Substitutions in a minibinder against a polymer-forming cytoskeletal protein

The target is a polymer-forming cytoskeletal protein from Planctomycetota.

Target sequence: MGHPNEEFSTTIGPDAVFKGELRFEKGVKLLGRLEGEIASEGNLLIGEGAKLIGNAKVGAIRLDGEVKGNLEAASKVQLSASARLEGDLQTARLEVAEGAVLVGRCTIGVNGKAPVTGGSKPSTSVPHQTPPVSAKTKVEQVQSK

Starting binder: SPTYRIPARNVTMPARELMRILREAYRRVRNSSRPQTLRFLAPDADGRPRRLVVVAVREGGRLVFDEFRWAN

Predicted structure:
Amino acid sequence: MGHPNEEFSTTIGPDAVFKGELRFEKGVKLLGRLEGEIASEGNLLIGEGAKLIGNAKVGAIRLDGEVKGNLEAASKVQLSASARLEGDLQTARLEVAEGAVLVGRCTIGVNGKAPVTGGSKPSTSVPHQTPPVSAKTKVEQVQSK
Amino acid sequence: SPTYRIPARNVTMPARELMRILREAYRRVRNSSRPQTLRFLAPDADGRPRRLVVVAVREGGRLVFDEFRWAN
């Protein structure tokens, strides 16, 4: 368990049906159904059994449920094995579990600007350095950062 | 089941093609603890075939990509 979803200040419960526009600052767990638009710099969790019909533009998304519409996350999208997305996805980083069902287009690596290092700690996406290997002429491996 | 972690590299493609590539990469590297460089033919944003360079390593139950980019 990481620490990414420690700040959910709002939960929309499994029996809730909401239509409209949702804005928030920190985090929302959607466990019910929302039809409309979601906007935030914070975290959105769409739980298993939950459904979003519409679009979300947020800081980060974890999807365990169903979305019909477009998702944009500034930093990261995580799709669990139960995730179902019908629409387009745009994010700097994507994590996908086998079993997720996606229909549409995926864009990874935002926007033609510098890659997102976000001022947050880009910590260990630095690849291991190229080893000073044997006399082999070329590097098949590519450093990652 | 495997989980795929894909860093930023300005890649757009249909989701079906992305998942096909991730599954194939997993199959090729599932028994390796060292980064593997793989090349795929995949449709770009315009639907045209283009060479994709992938550097992938298995880390436990995850497939982590050190590179996932169009070859220039």
């Amino acid at each position: 368990m990481g620490h990414p979803n420690e700040e959910f200040s709002t939960t929309i419960g499994p029996d809730a049906v909401f239509k409209g526009e949702l804005r928030f600052e920190k985090g929302v767990k959607l466990l019910g159904r929302l039809e409309g638009e979601i906007a935030s710099e914070g975290n959105l969790l769409i739980g298993e059994g939950a459904k979003l019909i519409g679009n979300a533009k947020v800081g980060a998304i974890r999807l365990d449920g169903e979305v019909k519409g477009n998702l944009e996350a500034a930093s990261k999208v995580q799709l669990s094995a139960s995730a179902r997305l019908e629409g387009d996805l745009q994010t700097a980083r994507l994590e996908v579990a086998e079993g997720a069902v996606l229909v549409g287009r995926c864009t990874i690596g935002v926007n033609g600007k510098a890659p997102v290092t976000g001022g947050s700690k880009p910590s260990t996406s630095v690849p291991h350095q190229t080893p000073p290997v044997s006399a082999k002429t070329k590097v098949e491996q590519v450093q990652s950062k | 089941s495997p989980t795929y972690r894909i860093p930023a590299r300005n890649v757009t493609m249909p989701a079906r093609e992305l998942m096909r590539i991730l599954r194939e990469a997993y199959r090729r590297v599932r028994n390796s603890s060292r980064p593997q460089t793989l090349r795929f033919l995949a449709p770009d944003a315009d639907g045209r075939p283009r060479r994709l360079v992938v550097v992938a390593v298995r880390e436990g139950g995850r497939l982590v990509f050190d590179e996932f980019r169009w070859a220039n």

Every structure and change in binding described here is a prediction, and none has been measured.

Round 1 tries P2F + M13Y + R23P, and the modelled interface deteriorates sharply. In the parent, the starting binder, Pro2 and Arg23 both lie against the target's Glu98, Arg23 forming a salt bridge, while Met13 shares a backbone hydrogen bond with the target's Cys106. The variant finds no reliable placement. Proline removes the charge at 23 and may distort the first helix, though that substitution is not tested alone.

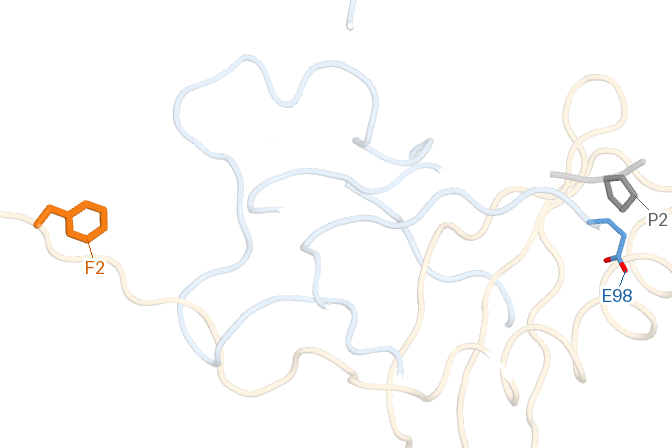
P2F beside the target's Glu98, laid onto the parent's pose, with the old side chain gray, the new one orange and the target blue. Dashes in these pictures mark polar contacts in a single prediction; the text follows the consensus of the predictions, so the two can differ.

Round 2, A15I + M19F + E67S, comes out far behind in the prediction. The parent's helix rests Ala15 against the target's Leu102 and Met19 against its Val96; Glu67 has no lasting contact. Branched isoleucine and rigid phenylalanine might crowd this face, but the variant's position is too uncertain to tell.

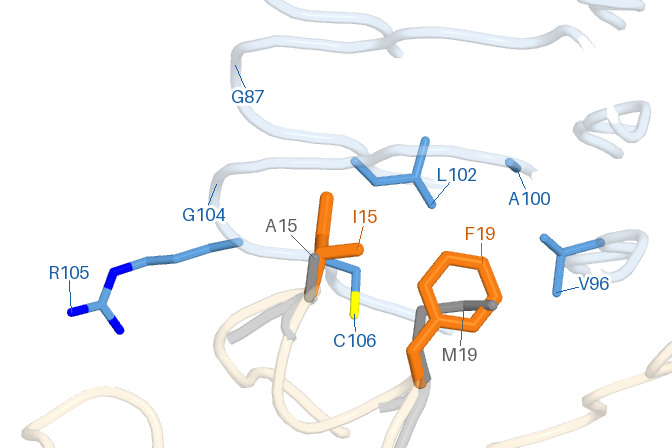
A15I + M19F near the target's Val96, Leu102 and Gly104.

With I6V + R23W + E67S in round 3, the modelled interface is again much poorer. Ile6, on the binder's first strand, normally nestles against the target's Leu94 and Ile108. Valine shortens it, and tryptophan at 23 cannot form a salt bridge with the target's Glu98. No dependable complex emerges, and the blame cannot be apportioned.

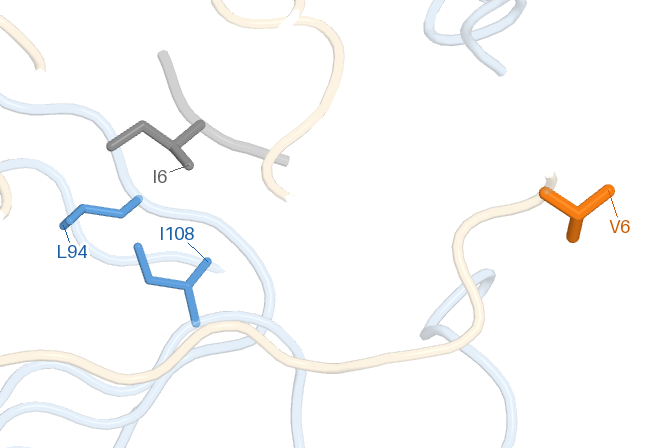
I6V laid onto the parent's pose, with the target's Leu94 and Ile108.

Round 4 makes Y4F, which falls behind in the prediction. Tyr4, in the first strand, pairs its backbone with the target's Val96, lies against Val96 and Glu98, and hydrogen-bonds to Glu98. Phe4 holds none of these steadily, and the binder's Thr3 and Arg23 lose packing too. Only a hydroxyl has been removed, so it probably helps anchor this end of the interface.

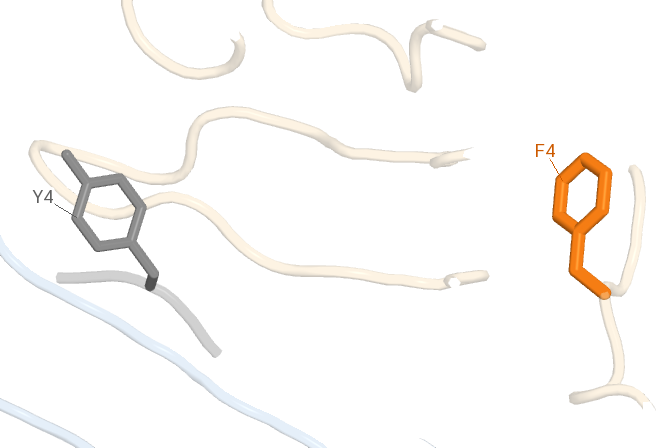
Y4F, with the parent laid onto the new pose and no target residue near enough to draw.

In round 5, E67I makes the modelled interface deteriorate. This position in the binder's fifth strand has no persistent hold on the target with either side chain, so the contacts do not explain the result.

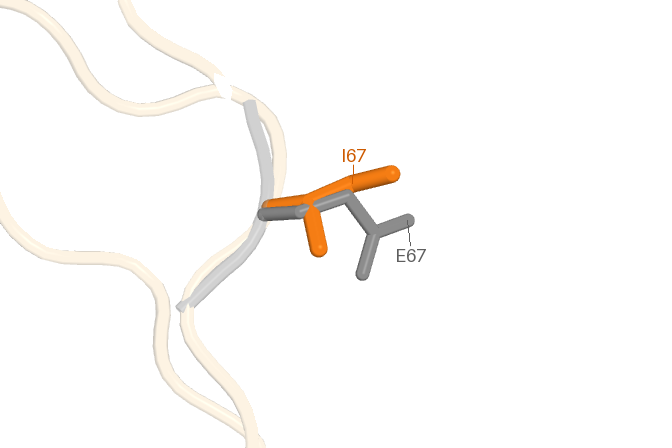
E67I, with the parent laid onto the new pose and no target residue within drawing range.

Round 6 combines P2E + A8L + A45M and lands far behind in the prediction. All sit in binder loops: Pro2 meets the target's Glu98, Ala8 grazes its Ala92, Ile108 and Gly109, and Ala45 hydrogen-bonds through its backbone to Arg105. The variant cannot be placed with confidence. Repulsion between Glu2 and the target's Glu98 is plausible, as is crowding by leucine.

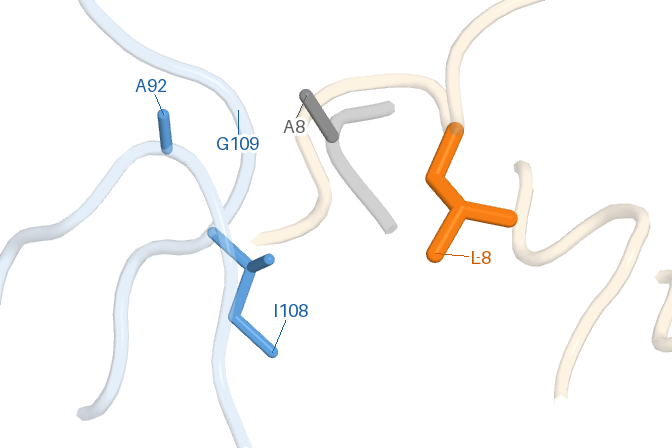
A8L laid onto the parent's pose, near the target's Ala92, Ile108 and Gly109.

Round 7 tests I6A alone, and the modelled interface deteriorates severely. No reliable complex forms. Alanine could still make the backbone hydrogen bond to the target's Leu94, so the likely loss is the hydrophobic bulk that Ile6 sets against Leu94 and Ile108.

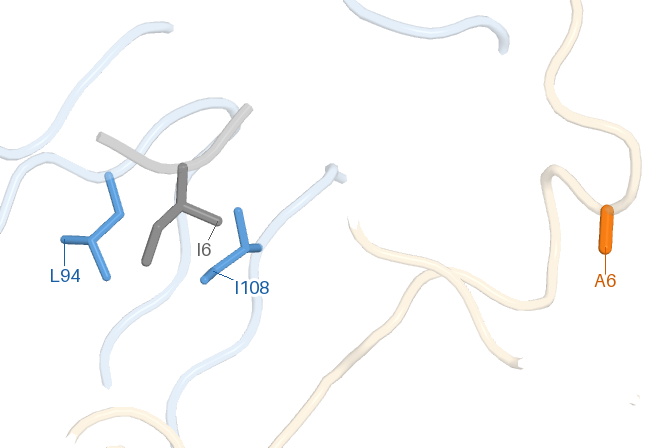
I6A laid onto the parent's pose, with the target's Leu94 and Ile108.

Round 8 brings P2I + I6V + D66H, which comes out far ahead in the prediction. Ile2 keeps proline's backbone bond and packing with the target's Glu98. Val6 retains the backbone bond to the target's Leu94 and still leans on Ile108, though no longer on Leu94. Position 66, in the fifth strand, makes no regular contact before or after. The binder shifts on the target, but these contacts do not explain the gain, and no single substitution can claim it. Valine at 6 is evidently acceptable in this company, despite round 3. All three carry forward into the new parent.

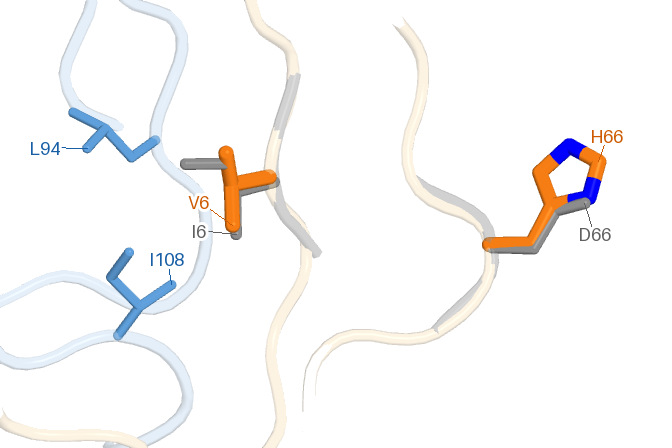
I6V + D66H, with the previous parent laid onto the new pose and the target's Leu94 and Ile108 drawn.

T12L, in round 9, leaves the modelled interface much worse. Thr12, on the binder's second strand, both touches and hydrogen-bonds to the target's Thr107. Leucine has no hydroxyl, and the variant lacks a trustworthy pose, suggesting that this polar pairing matters.

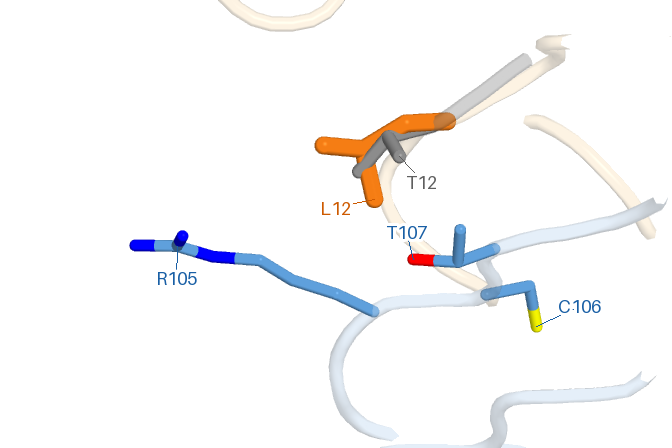
T12L with the target's Arg105, Cys106 and Thr107.

Round 10 tries N10S and drops far behind in the prediction. Asn10, also in the second strand, shares a backbone bond with the target's Ile108 and rests against Val110. The variant has no well-defined placement. Serine offers the same backbone but perhaps too little reach to cover Val110.

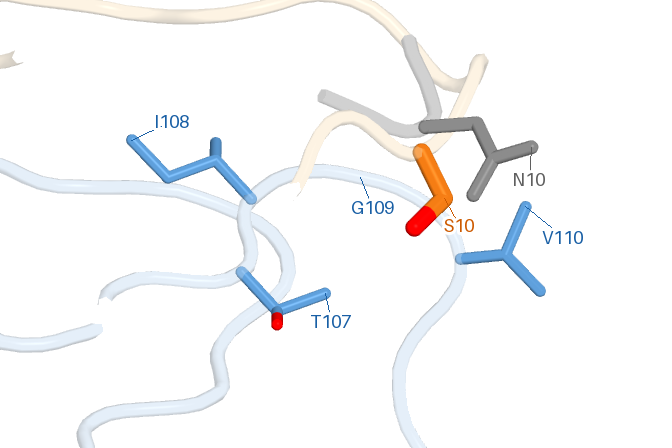
N10S with the target's Thr107, Ile108, Gly109 and Val110.

In round 11, A15L + R34E + L41I comes out behind in the prediction. Leu15 keeps alanine's contact with the target's Leu102 and backbone bond to Gly104, and adds packing on Gly104, Arg105 and Cys106. The binder moves, and its Met19 also reaches Leu102. Loop position 34 stays out of regular contact, while position 41, in the third strand, loses a glancing touch with the target's Lys136. More contact need not mean a better design, although leucine cannot be singled out as the cause.

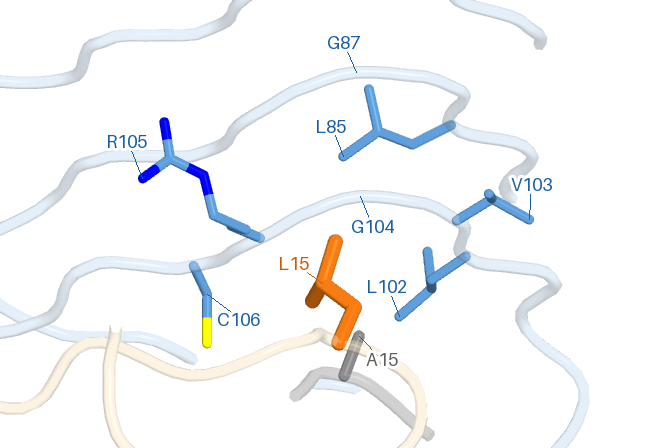
A15L among the target's Leu102, Gly104, Arg105 and Cys106.

Round 12 applies T12L + L38D + D44E, and the modelled interface deteriorates greatly. Here Leu12 sits against the target's Arg105 and Thr107, but without threonine's hydrogen bond. In the third strand, position 38 loses a faint contact with the target's Glu140, and 44 engages nothing steadily either way. As the binder shifts, its Val6 reaches the target's Leu94 while its Thr3 leaves Glu95 and Ala97. Together with round 9, this suggests that packing cannot replace the bond to Thr107.

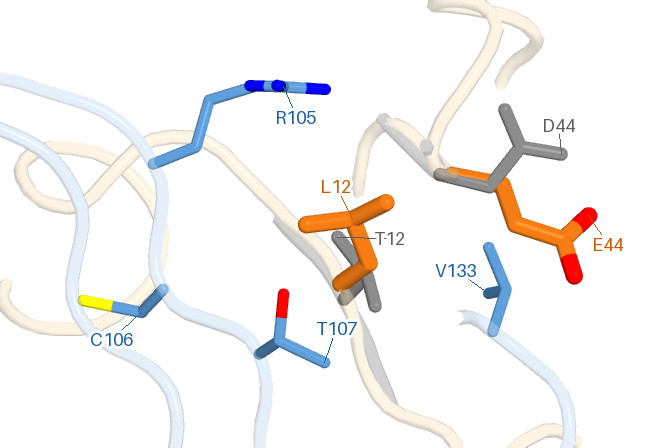
T12L + D44E, with the parent laid onto the new pose, showing the target's Arg105, Cys106, Thr107 and Val133.

R9M + D44Y + R62N, round 13, ends up behind in the prediction. Loop residue 9 only brushes the target's Ile108 and Gly109 before and after, and Tyr44 gains no stable partner. Asn62, in the fifth strand, gives up arginine's salt bridge to the target's Glu95. The pose changes, separating the binder's Thr3 from Glu95 and its Ala8 from Ile108. Which substitution is responsible remains open.

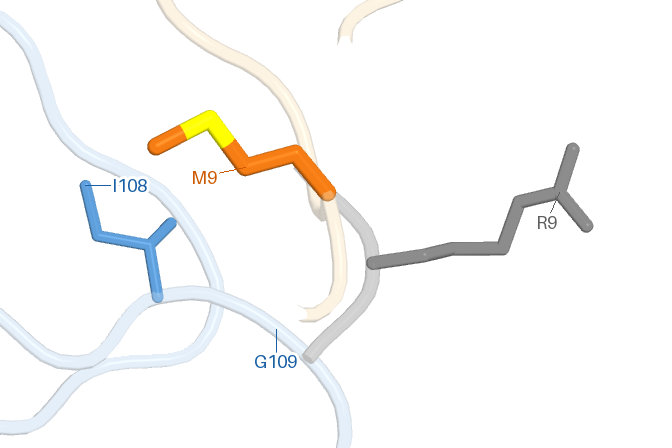
R9M beside the target's Ile108 and Gly109.

With V6E in round 14, the modelled interface deteriorates drastically, and no credible pose remains. Val6 lies against the target's Ile108, and burying a charge beside that hydrophobic side chain would be costly. As round 7 also suggests, this position seems to need nonpolar bulk.

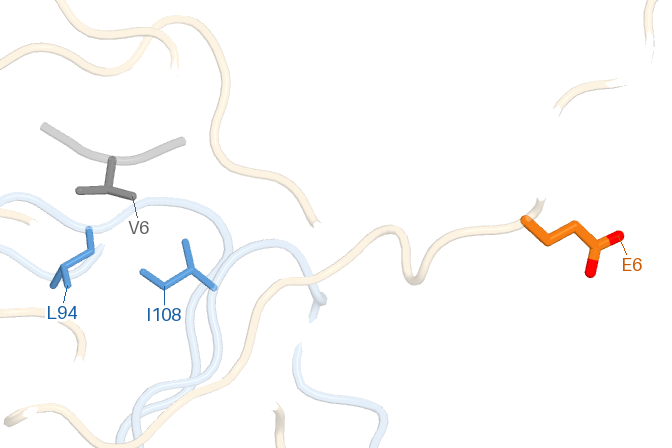
V6E laid onto the parent's pose, with the target's Leu94 and Ile108.

Round 15, A8D + R20Q + R28D, finishes far behind in the prediction. The parent's Ala8 sits against the target's Ile108, a poor neighbour for aspartate. Arg20 and Arg28, in the first helix, have no sustained target contacts, but replacing them makes the binder less positive. Its placement becomes uncertain, leaving these effects unresolved.

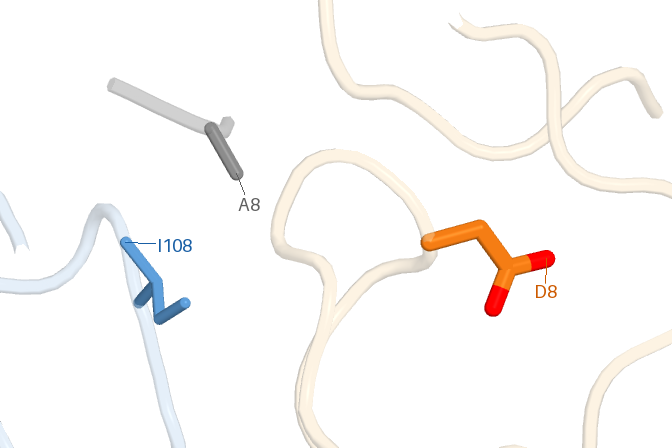
A8D laid onto the parent's pose, beside the target's Ile108.

Round 16 introduces R5F + A8V + D46N, and the modelled interface suffers heavily, again without a reliable pose. In the parent, first-strand Arg5 skims the target's Leu94 and Glu95, and loop residue Asp46 skims its Arg105, so both substitutions remove a charge near an opposite one. Valine may also be too large where Ala8 meets the target's Ile108.

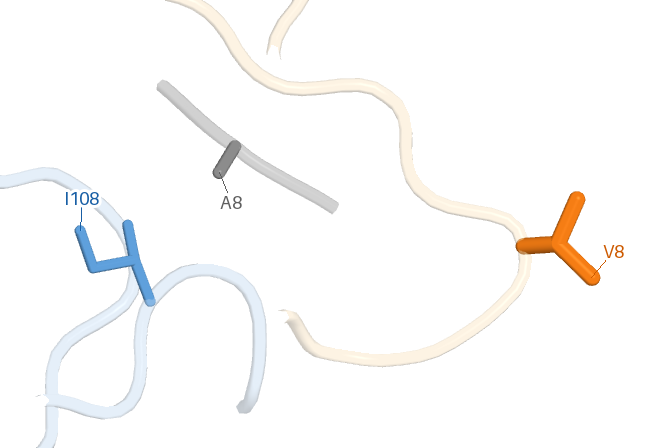
A8V laid onto the parent's pose, beside the target's Ile108.

In round 17, R62V comes out ahead in the prediction. Val62 has no lasting target contact, so the salt bridge to the target's Glu95 goes, as does the binder's Thr3 contact with Glu95. These losses do not explain the improvement. Valine may suit the strand, and the binder's Arg5 pairs with Glu95 in this model, perhaps making Arg62 dispensable. Losing that bridge therefore need not have caused the setback in round 13. R62V is kept.

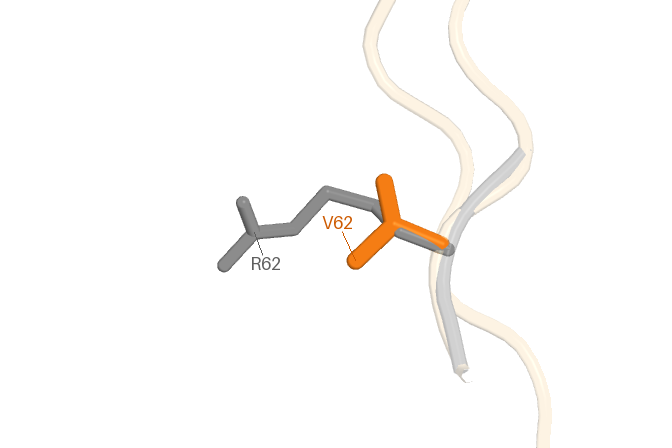
R62V, with the previous parent laid onto the new pose and no target residue close enough to show.

The best design overall carries P2I + I6V + R62V + D66H. Its modelled interface is confidently placed and far ahead of the starting binder's.

Final binder: SITYRVPARNVTMPARELMRILREAYRRVRNSSRPQTLRFLAPDADGRPRRLVVVAVREGGVLVFHEFRWAN

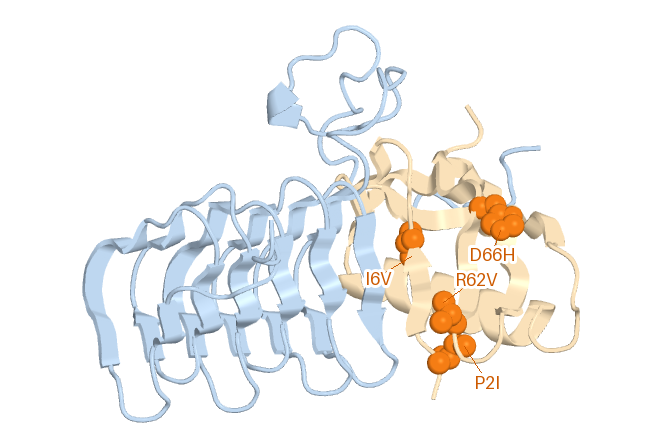
The final complex, with the target pale blue, the binder pale orange and side chains that differ from the start as orange spheres.

The predictions favor a binder that pairs its backbone with two stretches of the target. Binder residues 2, 4 and 6 bond to the target's Glu98, Val96 and Leu94, while residues 10, 11, 13 and 15 follow Ile108, Cys106 and Gly104. Nonpolar side chains cover the hydrophobic surface there: Val6 and Ala8 on the target's Ile108, Leu18 on Cys106 and Ile108, Ala15 on Leu102, and Met19 on Val96.

Single substitutions give the firmest guidance, favoring tyrosine at binder position 4 for the target's Glu98, threonine at 12 for Thr107, asparagine over serine at 10, and valine over arginine at 62. At 6, a branched hydrophobic residue is preferred, and alanine or glutamate is best avoided. Small residues at 8 and 15, and arginines at 5 and 23 facing the target's Glu95 and Glu98, also look worth keeping, although they were only changed in combinations. The models give no reason to trade hydroxyl hydrogen bonds for extra hydrophobic contact, or to assume that every salt bridge helps.